The target is the DNA-binding transcriptional regulator FrlR from Streptomyces.

Target sequence: MSDDDSFEVLYEYVRIADLVAADIASGRLPLGARLPGEQELADLHGVSVSTSRRVRRELVRRGLVRALPAKGTFVIRTSPVDPGHDEAPPPSP

Starting antibody Fv, numbered sequentially along each chain: VH: EVQLVQSGAEVKKPGSSVKVSCKASGYSINLIAIHWVRQAPGQGLEWIGEIVPVIDDAKYNQKFKDRATLTVDKSTSTAYMELSSLRSEDTAVYYCARHDVGSNSKAFDVWGQGTLVTVSS VL: DIQMTQSPSSVSASVGDRVTITCKASQSIGIALAWYQQKPGKSPKLLIYKASTLQSGVPSRFSDSGSGTDFTLTISSLQPEDFATYFCQQYYSNTHTFGGGTKVEIK

Here is the predicted structure of the unmutated complex.
Amino acid sequence: MSDDDSFEVLYEYVRIADLVAADIASGRLPLGARLPGEQELADLHGVSVSTSRRVRRELVRRGLVRALPAKGTFVIRTSPVDPGHDEAPPPSP
Amino acid sequence: EVQLVQSGAEVKKPGSSVKVSCKASGYSINLIAIHWVRQAPGQGLEWIGEIVPVIDDAKYNQKFKDRATLTVDKSTSTAYMELSSLRSEDTAVYYCARHDVGSNSKAFDVWGQGTLVTVSS
Amino acid sequence: DIQMTQSPSSVSASVGDRVTITCKASQSIGIALAWYQQKPGKSPKLLIYKASTLQSGVPSRFSDSGSGTDFTLTISSLQPEDFATYFCQQYYSNTHTFGGGTKVEIK
Repeated sequence: MSDDDSFEVLYEYVRIADLVAADIASGRLPLGARLPGEQELADLHGVSVSTSRRVRRELVRRGLVRALPAKGTFVIRTSPVDPGHDEAPPPSP
Repeated sequence: EVQLVQSGAEVKKPGSSVKVSCKASGYSINLIAIHWVRQAPGQGLEWIGEIVPVIDDAKYNQKFKDRATLTVDKSTSTAYMELSSLRSEDTAVYYCARHDVGSNSKAFDVWGQGTLVTVSS
Repeated sequence: DIQMTQSPSSVSASVGDRVTITCKASQSIGIALAWYQQKPGKSPKLLIYKASTLQSGVPSRFSDSGSGTDFTLTISSLQPEDFATYFCQQYYSNTHTFGGGTKVEIK
């Protein structure tokens, strides 16, 4: 398990973030709802906790969620903020 | 019709606190983010902070972090901005403003009418 | 904090004139820019968001060009109701900041 694992991790956090964003947009994950914790999210998608942490950071970057210390991560918007800045290439794990 | 209606003008002494209210009507307060902005006489606009009522969480401009408190009472659809340790340079019109959580911008499409706070000895 | 530098601070113009107002950000904000109009004693009114999108009910004589750091609001043919102060605002960062304003006065 090799360089392909690194590539899959980069791709997977974006893919999972897109899936969660779609759930937010459709209302399956409603405004004010608490996201699964990092471990639970990792278990749901069959990924590492590190990948799950990247998913949360990406959703925060899109403006869809807010992390509240000791309380969890919550949906605060139904559409991402569109700043018009470039999409950064997927970061290394 | 979506409206933000603010409490009336206040005259305060240095060192005291002021609490300005902002009542949202015509729209669920859980579907908006409420921001506070001030404007000193003849000056530009200065962002104070944001409250997200659905999760009851606030973020602040670092300049105001130690003196400003943003709260919301969802049962009355009313947001509050409290500013403590007032100084003469805090004399300004204080506005609440909002954006819809479903839009793809954070531009303020609805503003309250403003509340003049005068700080004088 | 992202500084927004707005110019000119004032402009004297006549009805029918083309007016341009510039706003420069101290770092790239993409298209996360809004323009507001404010008349004396009144709250600001949103004109443009996402740098180039007109708010509903705003006349098409208002437009914006730019992205990144340099933005220009244009009023193509000034009307009597357009004499006001104009502000730009960035909402790219968590700390929102405004330009210093441009007062458009009747000549």

All structures and binding outcomes described here are computed predictions, not laboratory measurements.

## Step 1: heavy-chain N104D

Heavy-chain N104, in CDR-H3, rests against target D82, and their backbones share a hydrogen bond. Relative to the starting design, N104D is predicted to favor complex formation, and the variant becomes the current lead.

The aspartate keeps the backbone bond but adds no contact. Since it also brings a negative charge near an acidic target residue, the contacts do not explain the gain.

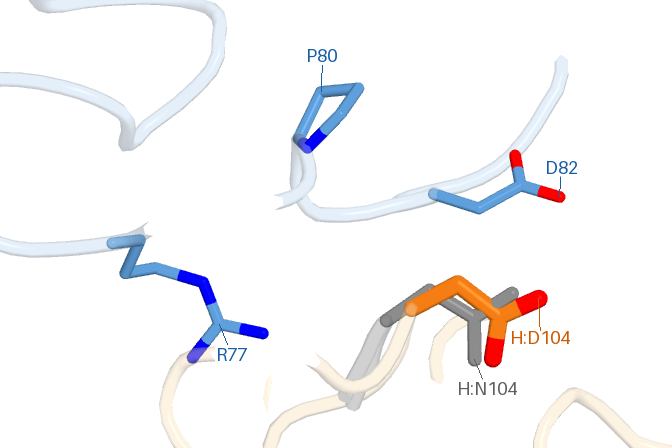
Heavy-chain N104D, with the old side chain in gray, the new one in orange, and target R77, P80 and D82 in blue. Throughout, dashed lines are the polar contacts of just the one model drawn; a bond that most other predictions lack is treated as absent in the text.

## Step 2: heavy-chain G102Y

In the same loop, heavy-chain G102 makes a backbone hydrogen bond to target S79. The expected effect of G102Y on affinity is detrimental, so the substitution is dropped.

The tyrosine preserves that bond and leans on target T78, while heavy-chain D100 gains a backbone hydrogen bond to target R77. These additions do not account for the loss, though the bulky ring may be awkward for the loop to accommodate.

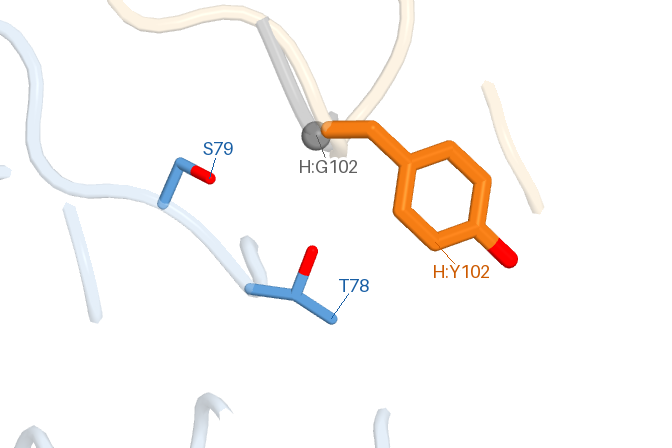
Heavy-chain G102Y beside target T78 and S79.

## Step 3: heavy-chain G102R

G102R replaces the same glycine, bonded through the backbone to target S79, with a long, positively charged residue. In this variant, predicted recognition of the target is better, and the substitution joins N104D in the current lead.

The arginine shows only the existing bond to S79. Its charge may suit the acidic stretch around target D82 and D86 from a distance, but no salt bridge appears to support that inference.

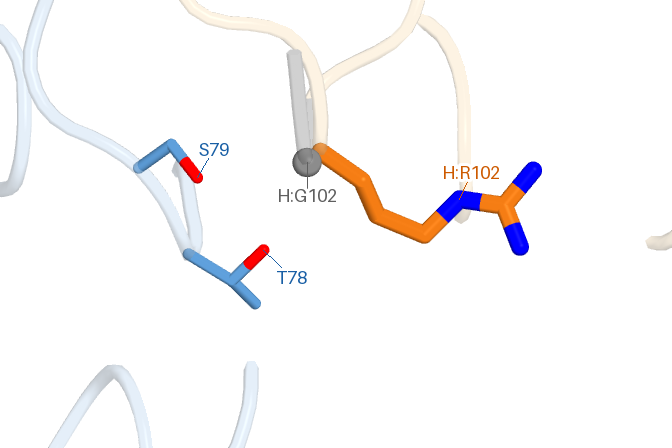
Heavy-chain G102R beside target T78 and S79.

## Step 4: heavy-chain V101I

Heavy-chain V101, in CDR-H3, nestles against target L31 and R77 and forms a backbone-to-backbone hydrogen bond with target T78. Relative to the current lead, V101I is predicted to strongly disfavor complex formation, and valine stays.

The isoleucine retains these contacts and also reaches target I76. One extra carbon may be too much where a backbone bond holds the residue close to the target, so the added contact could reflect crowding.

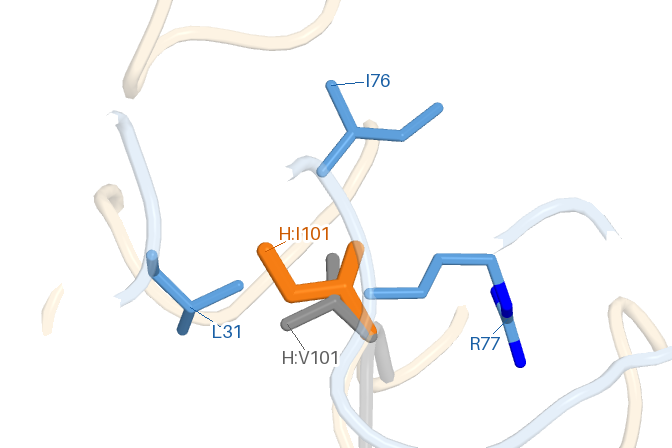
Heavy-chain V101I among target L31, I76 and R77.

## Step 5: heavy-chain K59A

Heavy-chain K59, in CDR-H2, lies against target R66, putting two positive charges close together. No effect on affinity is expected from K59A, and the current lead is unchanged.

The alanine only grazes R66. Relief from repulsion may offset the lost packing, or the position may simply contribute little.

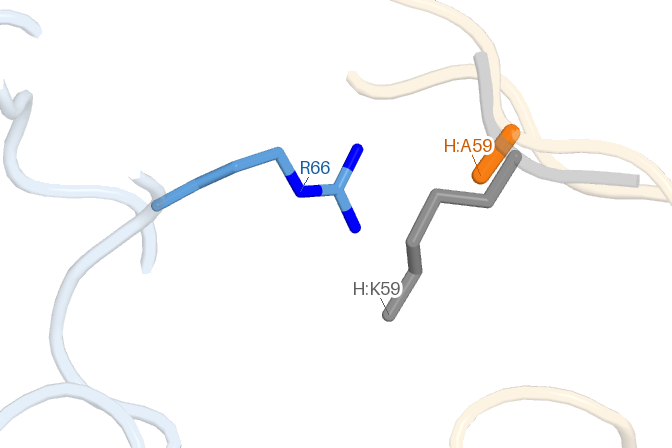
Heavy-chain K59A near target R66.

## Step 6: heavy-chain A33I

Heavy-chain A33, in CDR-H1, has no consistent contact with the target. In the A33I variant, modelled recognition is better, and the substitution is carried forward with G102R and N104D.

The isoleucine lightly brushes target I76 and R77, while heavy-chain S105 loses a backbone hydrogen bond to R77. The larger nonpolar side chain plausibly fills spare room, although such faint contacts make this a tentative explanation.

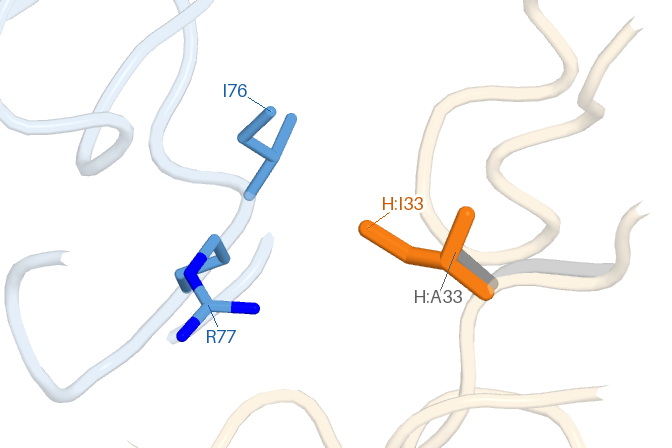
Heavy-chain A33I beside target I76 and R77.

## Step 7: heavy-chain V52Q

Heavy-chain V52, in CDR-H2, makes a nonpolar contact with target I76. Compared with the current lead, V52Q is computed to disfavor complex formation by a wide margin and is set aside.

The glutamine still meets I76 and hydrogen-bonds to its backbone, but heavy-chain I55 loses its packing against target R66 and L68. The longer, polar side chain probably gains its bond at the cost of a neighbor's fit.

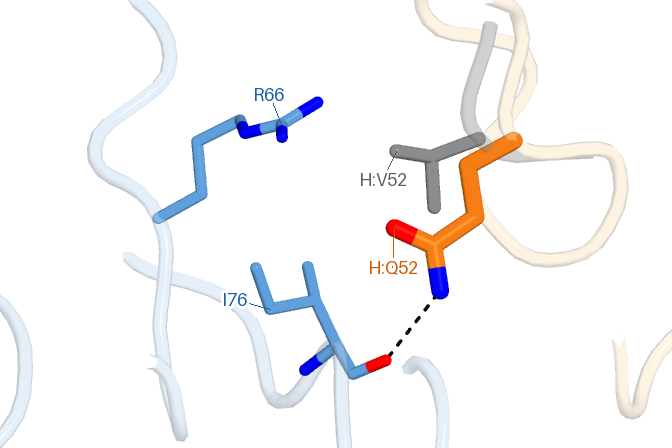
Heavy-chain V52Q with target R66 and I76.

## Step 8: heavy-chain R102P

In the current lead, heavy-chain R102 makes only glancing contact with target T78 and S79. The predicted effect of R102P on affinity is severely detrimental, so arginine remains.

With proline there is a backbone hydrogen bond to S79, and heavy-chain I33 and V101 gain packing against target R77 and T78, respectively. Those contacts do not explain the loss. Proline restricts backbone angles and lacks an amide hydrogen, either of which might ill suit this loop.

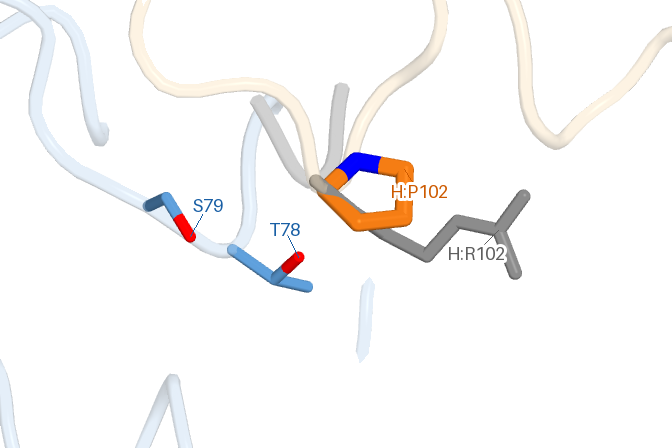
Heavy-chain R102P beside target T78 and S79.

## Step 9: heavy-chain V101L

V101L enlarges the valine that sits against target L31 and R77 and bonds to the backbone of target T78. Predicted recognition is far poorer in this variant, which is not kept.

Like isoleucine, leucine holds those contacts and adds target I76. Heavy-chain R102 and S105 gain contacts too, but light-chain Y91 comes away from target V81. Two differently branched side chains now fare alike, which suggests that size is the problem.

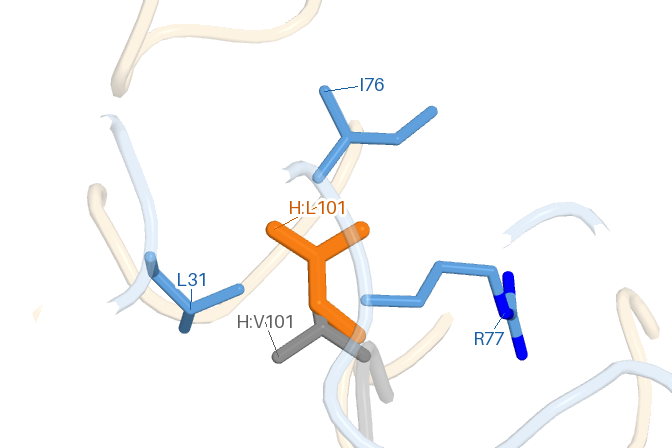
Heavy-chain V101L among target L31, I76 and R77.

## Step 10: light-chain A32S

Light-chain A32, in CDR-L1, makes no lasting target contact in the current lead. A32S is predicted to leave complex formation essentially unaffected and is not adopted.

The serine just reaches target D82 and P83. A small polar group seems to be tolerated here without finding a useful partner.

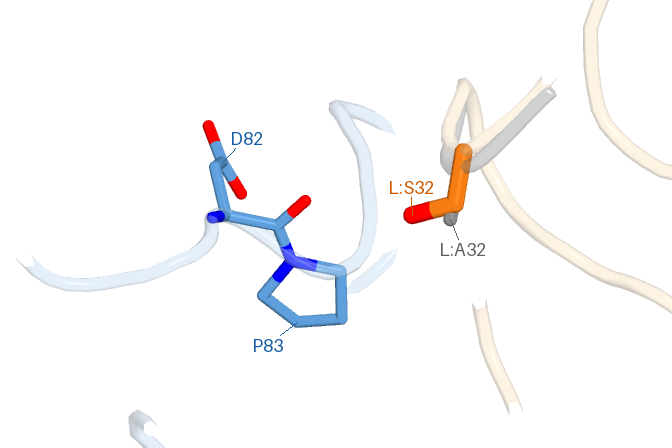
Light-chain A32S near target D82 and P83.

## Step 11: heavy-chain V101A

V101A trims the valine that contacts target L31, R77 and the T78 backbone. Little effect on affinity is expected, and the current lead keeps valine.

The alanine retains L31 and the backbone bond but gives up R77, against which heavy-chain I33 now settles. Heavy-chain D104 loses its contacts with target D82, including the close approach of like charges. These changes may balance out, and position 101 appears to tolerate shrinking much better than growing.

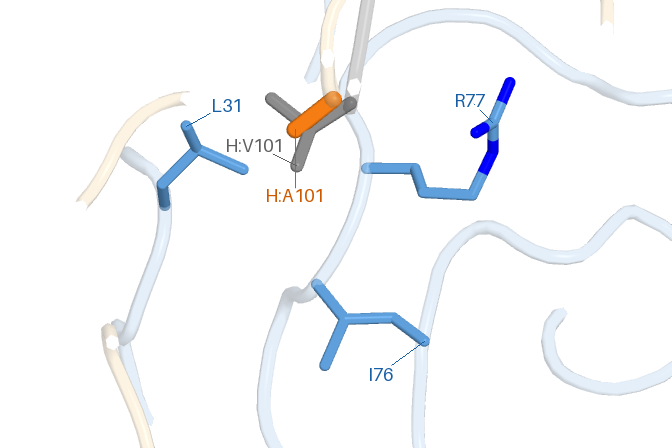
Heavy-chain V101A among target L31, I76 and R77.

## Step 12: heavy-chain D57G

Heavy-chain D57, in CDR-H2, forms a salt bridge with target R66 and rests on target L68. In the D57G variant, computed recognition is poorer, so aspartate is retained.

The glycine hardly reaches either residue. Losing the charge pair and the packing is the likely cost, and added loop flexibility may contribute.

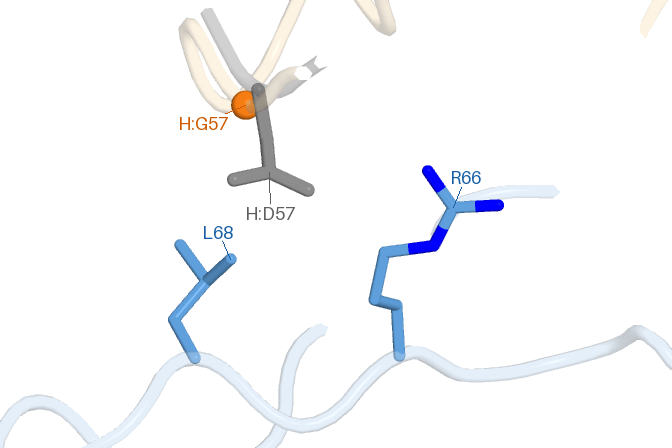
Heavy-chain D57G with target R66 and L68.

## Step 13: heavy-chain L31I

Heavy-chain L31, in CDR-H1, skims a target leucine that also happens to be numbered 31. Relative to the current lead, heavy-chain L31I leaves modelled complex formation about the same and is not carried forward.

The isoleucine makes the same faint contact. With so little surface involved, the branching of the side chain probably matters little.

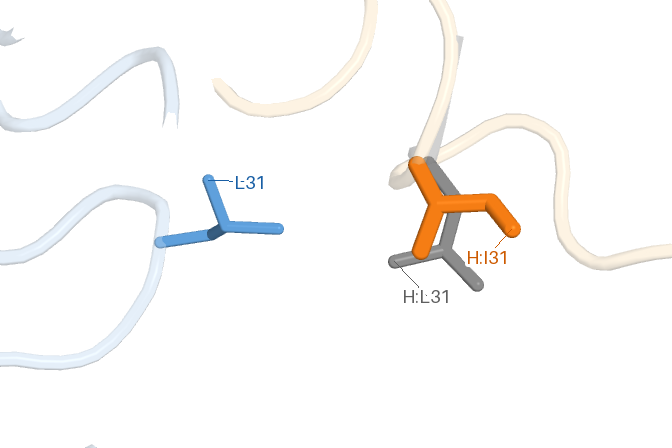
Heavy-chain L31I near target L31.

## Step 14: heavy-chain V52I

V52I lengthens the valine lying against target I76 while keeping it nonpolar. No appreciable effect on affinity is predicted, and valine stays.

The isoleucine maintains the I76 contact and extends to target R66. Read alongside V52Q, this suggests that the site accepts a little more bulk if the side chain remains hydrophobic and similar in shape.

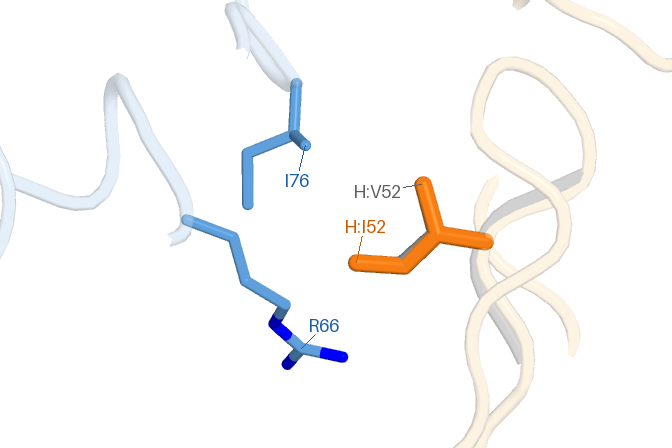
Heavy-chain V52I with target R66 and I76.

## Step 15: heavy-chain H99D

Heavy-chain H99, in CDR-H3, hydrogen-bonds to target R77. In the H99D variant, predicted recognition is intact but no better, so histidine remains.

The aspartate forms a salt bridge with R77. Backbone hydrogen bonds also appear from heavy-chain D100 and S105 to R77, and from heavy-chain V101 to target T78. The cost of stripping water from a carboxylate may cancel these gains.

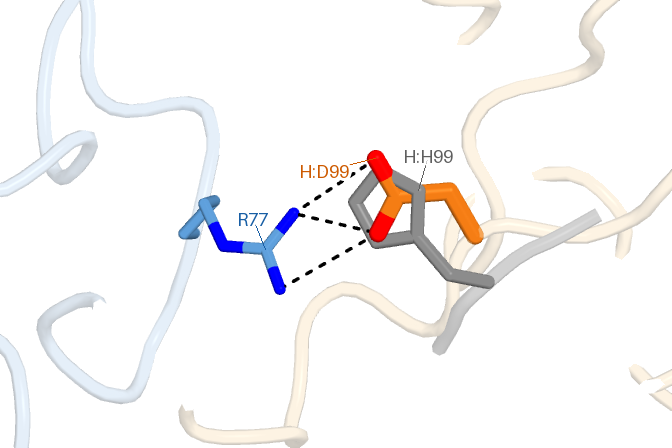
Heavy-chain H99D beside target R77.

## Step 16: heavy-chain D104N

Heavy-chain D104 now touches target D82 and shares a backbone hydrogen bond with it, their negative charges lying close. Relative to the current lead, restoring asparagine with D104N is predicted to leave complex formation unaffected, and aspartate stays.

The asparagine keeps the bond and the packing without the repulsion. The advantage of aspartate in step 1 is therefore not evident in this background, perhaps because the later substitutions change how the loop sits.

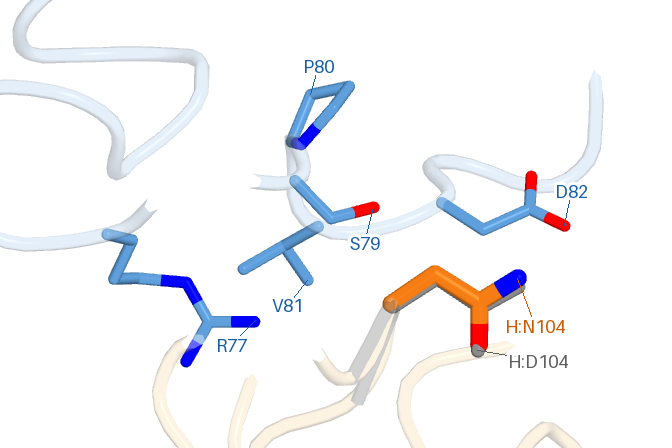
Heavy-chain D104N with target R77, S79, P80, V81 and D82.

## Step 17: heavy-chain K59Y

K59Y puts an uncharged aromatic ring in place of the lysine lying against target R66. No effect on affinity is expected, and the current lead stands.

The tyrosine has only marginal contact with R66. Elsewhere, light-chain K50 gains a salt bridge with target D82, while light-chain Y91 loses its packing against target V81. As lysine, alanine and tyrosine fare alike, heavy-chain position 59 probably contributes little.

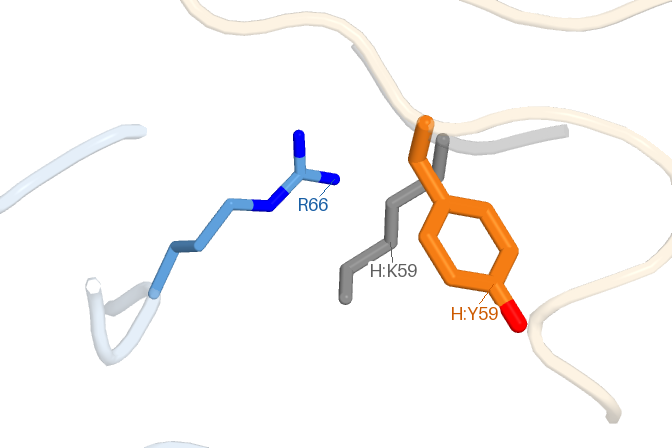
Heavy-chain K59Y near target R66.

## The resulting design

The best design overall carries heavy-chain A33I, G102R and N104D. Its predicted binding is far better than that of the starting design, and its interface is modelled with confidence.

Final sequence: VH: EVQLVQSGAEVKKPGSSVKVSCKASGYSINLIIIHWVRQAPGQGLEWIGEIVPVIDDAKYNQKFKDRATLTVDKSTSTAYMELSSLRSEDTAVYYCARHDVRSDSKAFDVWGQGTLVTVSS VL: DIQMTQSPSSVSASVGDRVTITCKASQSIGIALAWYQQKPGKSPKLLIYKASTLQSGVPSRFSDSGSGTDFTLTISSLQPEDFATYFCQQYYSNTHTFGGGTKVEIK

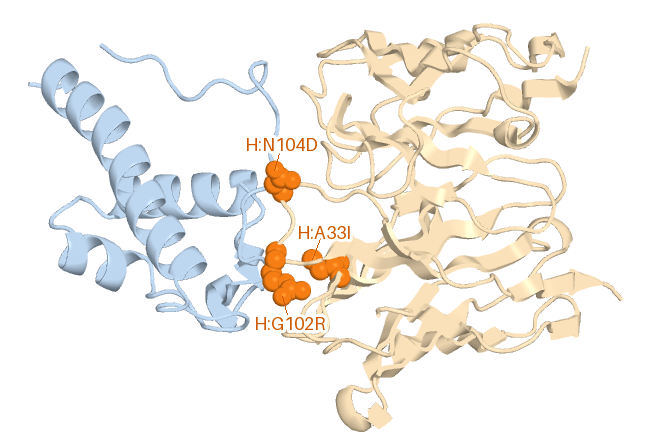
The whole final complex, with the target in pale blue, the binder in pale orange and the side chains that differ from the start as orange spheres.

## What FrlR wants from a binder

The predictions favor a CDR-H2 that combines acidic and nonpolar side chains. Heavy-chain E50 and D57 pair with target R66, while heavy-chain V52, V54 and I55 cover a patch that includes target L31, L68, F74 and I76. Of these, only positions 52 and 57 are varied: the first suits valine or isoleucine, and the second prefers aspartate to glycine.

CDR-H3 follows the target loop from R77 to D82, largely through backbone hydrogen bonds, with the light chain touching the loop around V81 to G84. On the heavy chain, the predictions favor histidine or aspartate at 99, valine or alanine at 101, arginine at 102 and isoleucine at nearby 33. With the latter two in place, position 104 accepts aspartate or asparagine.

The heavy-chain substitutions predicted to cost most are isoleucine or leucine at 101, proline at 102 and glutamine at 52, followed by tyrosine at 102 and glycine at 57. Most of these add contacts, so a side chain's fit with its surroundings appears to be a better guide than how much of the target it touches.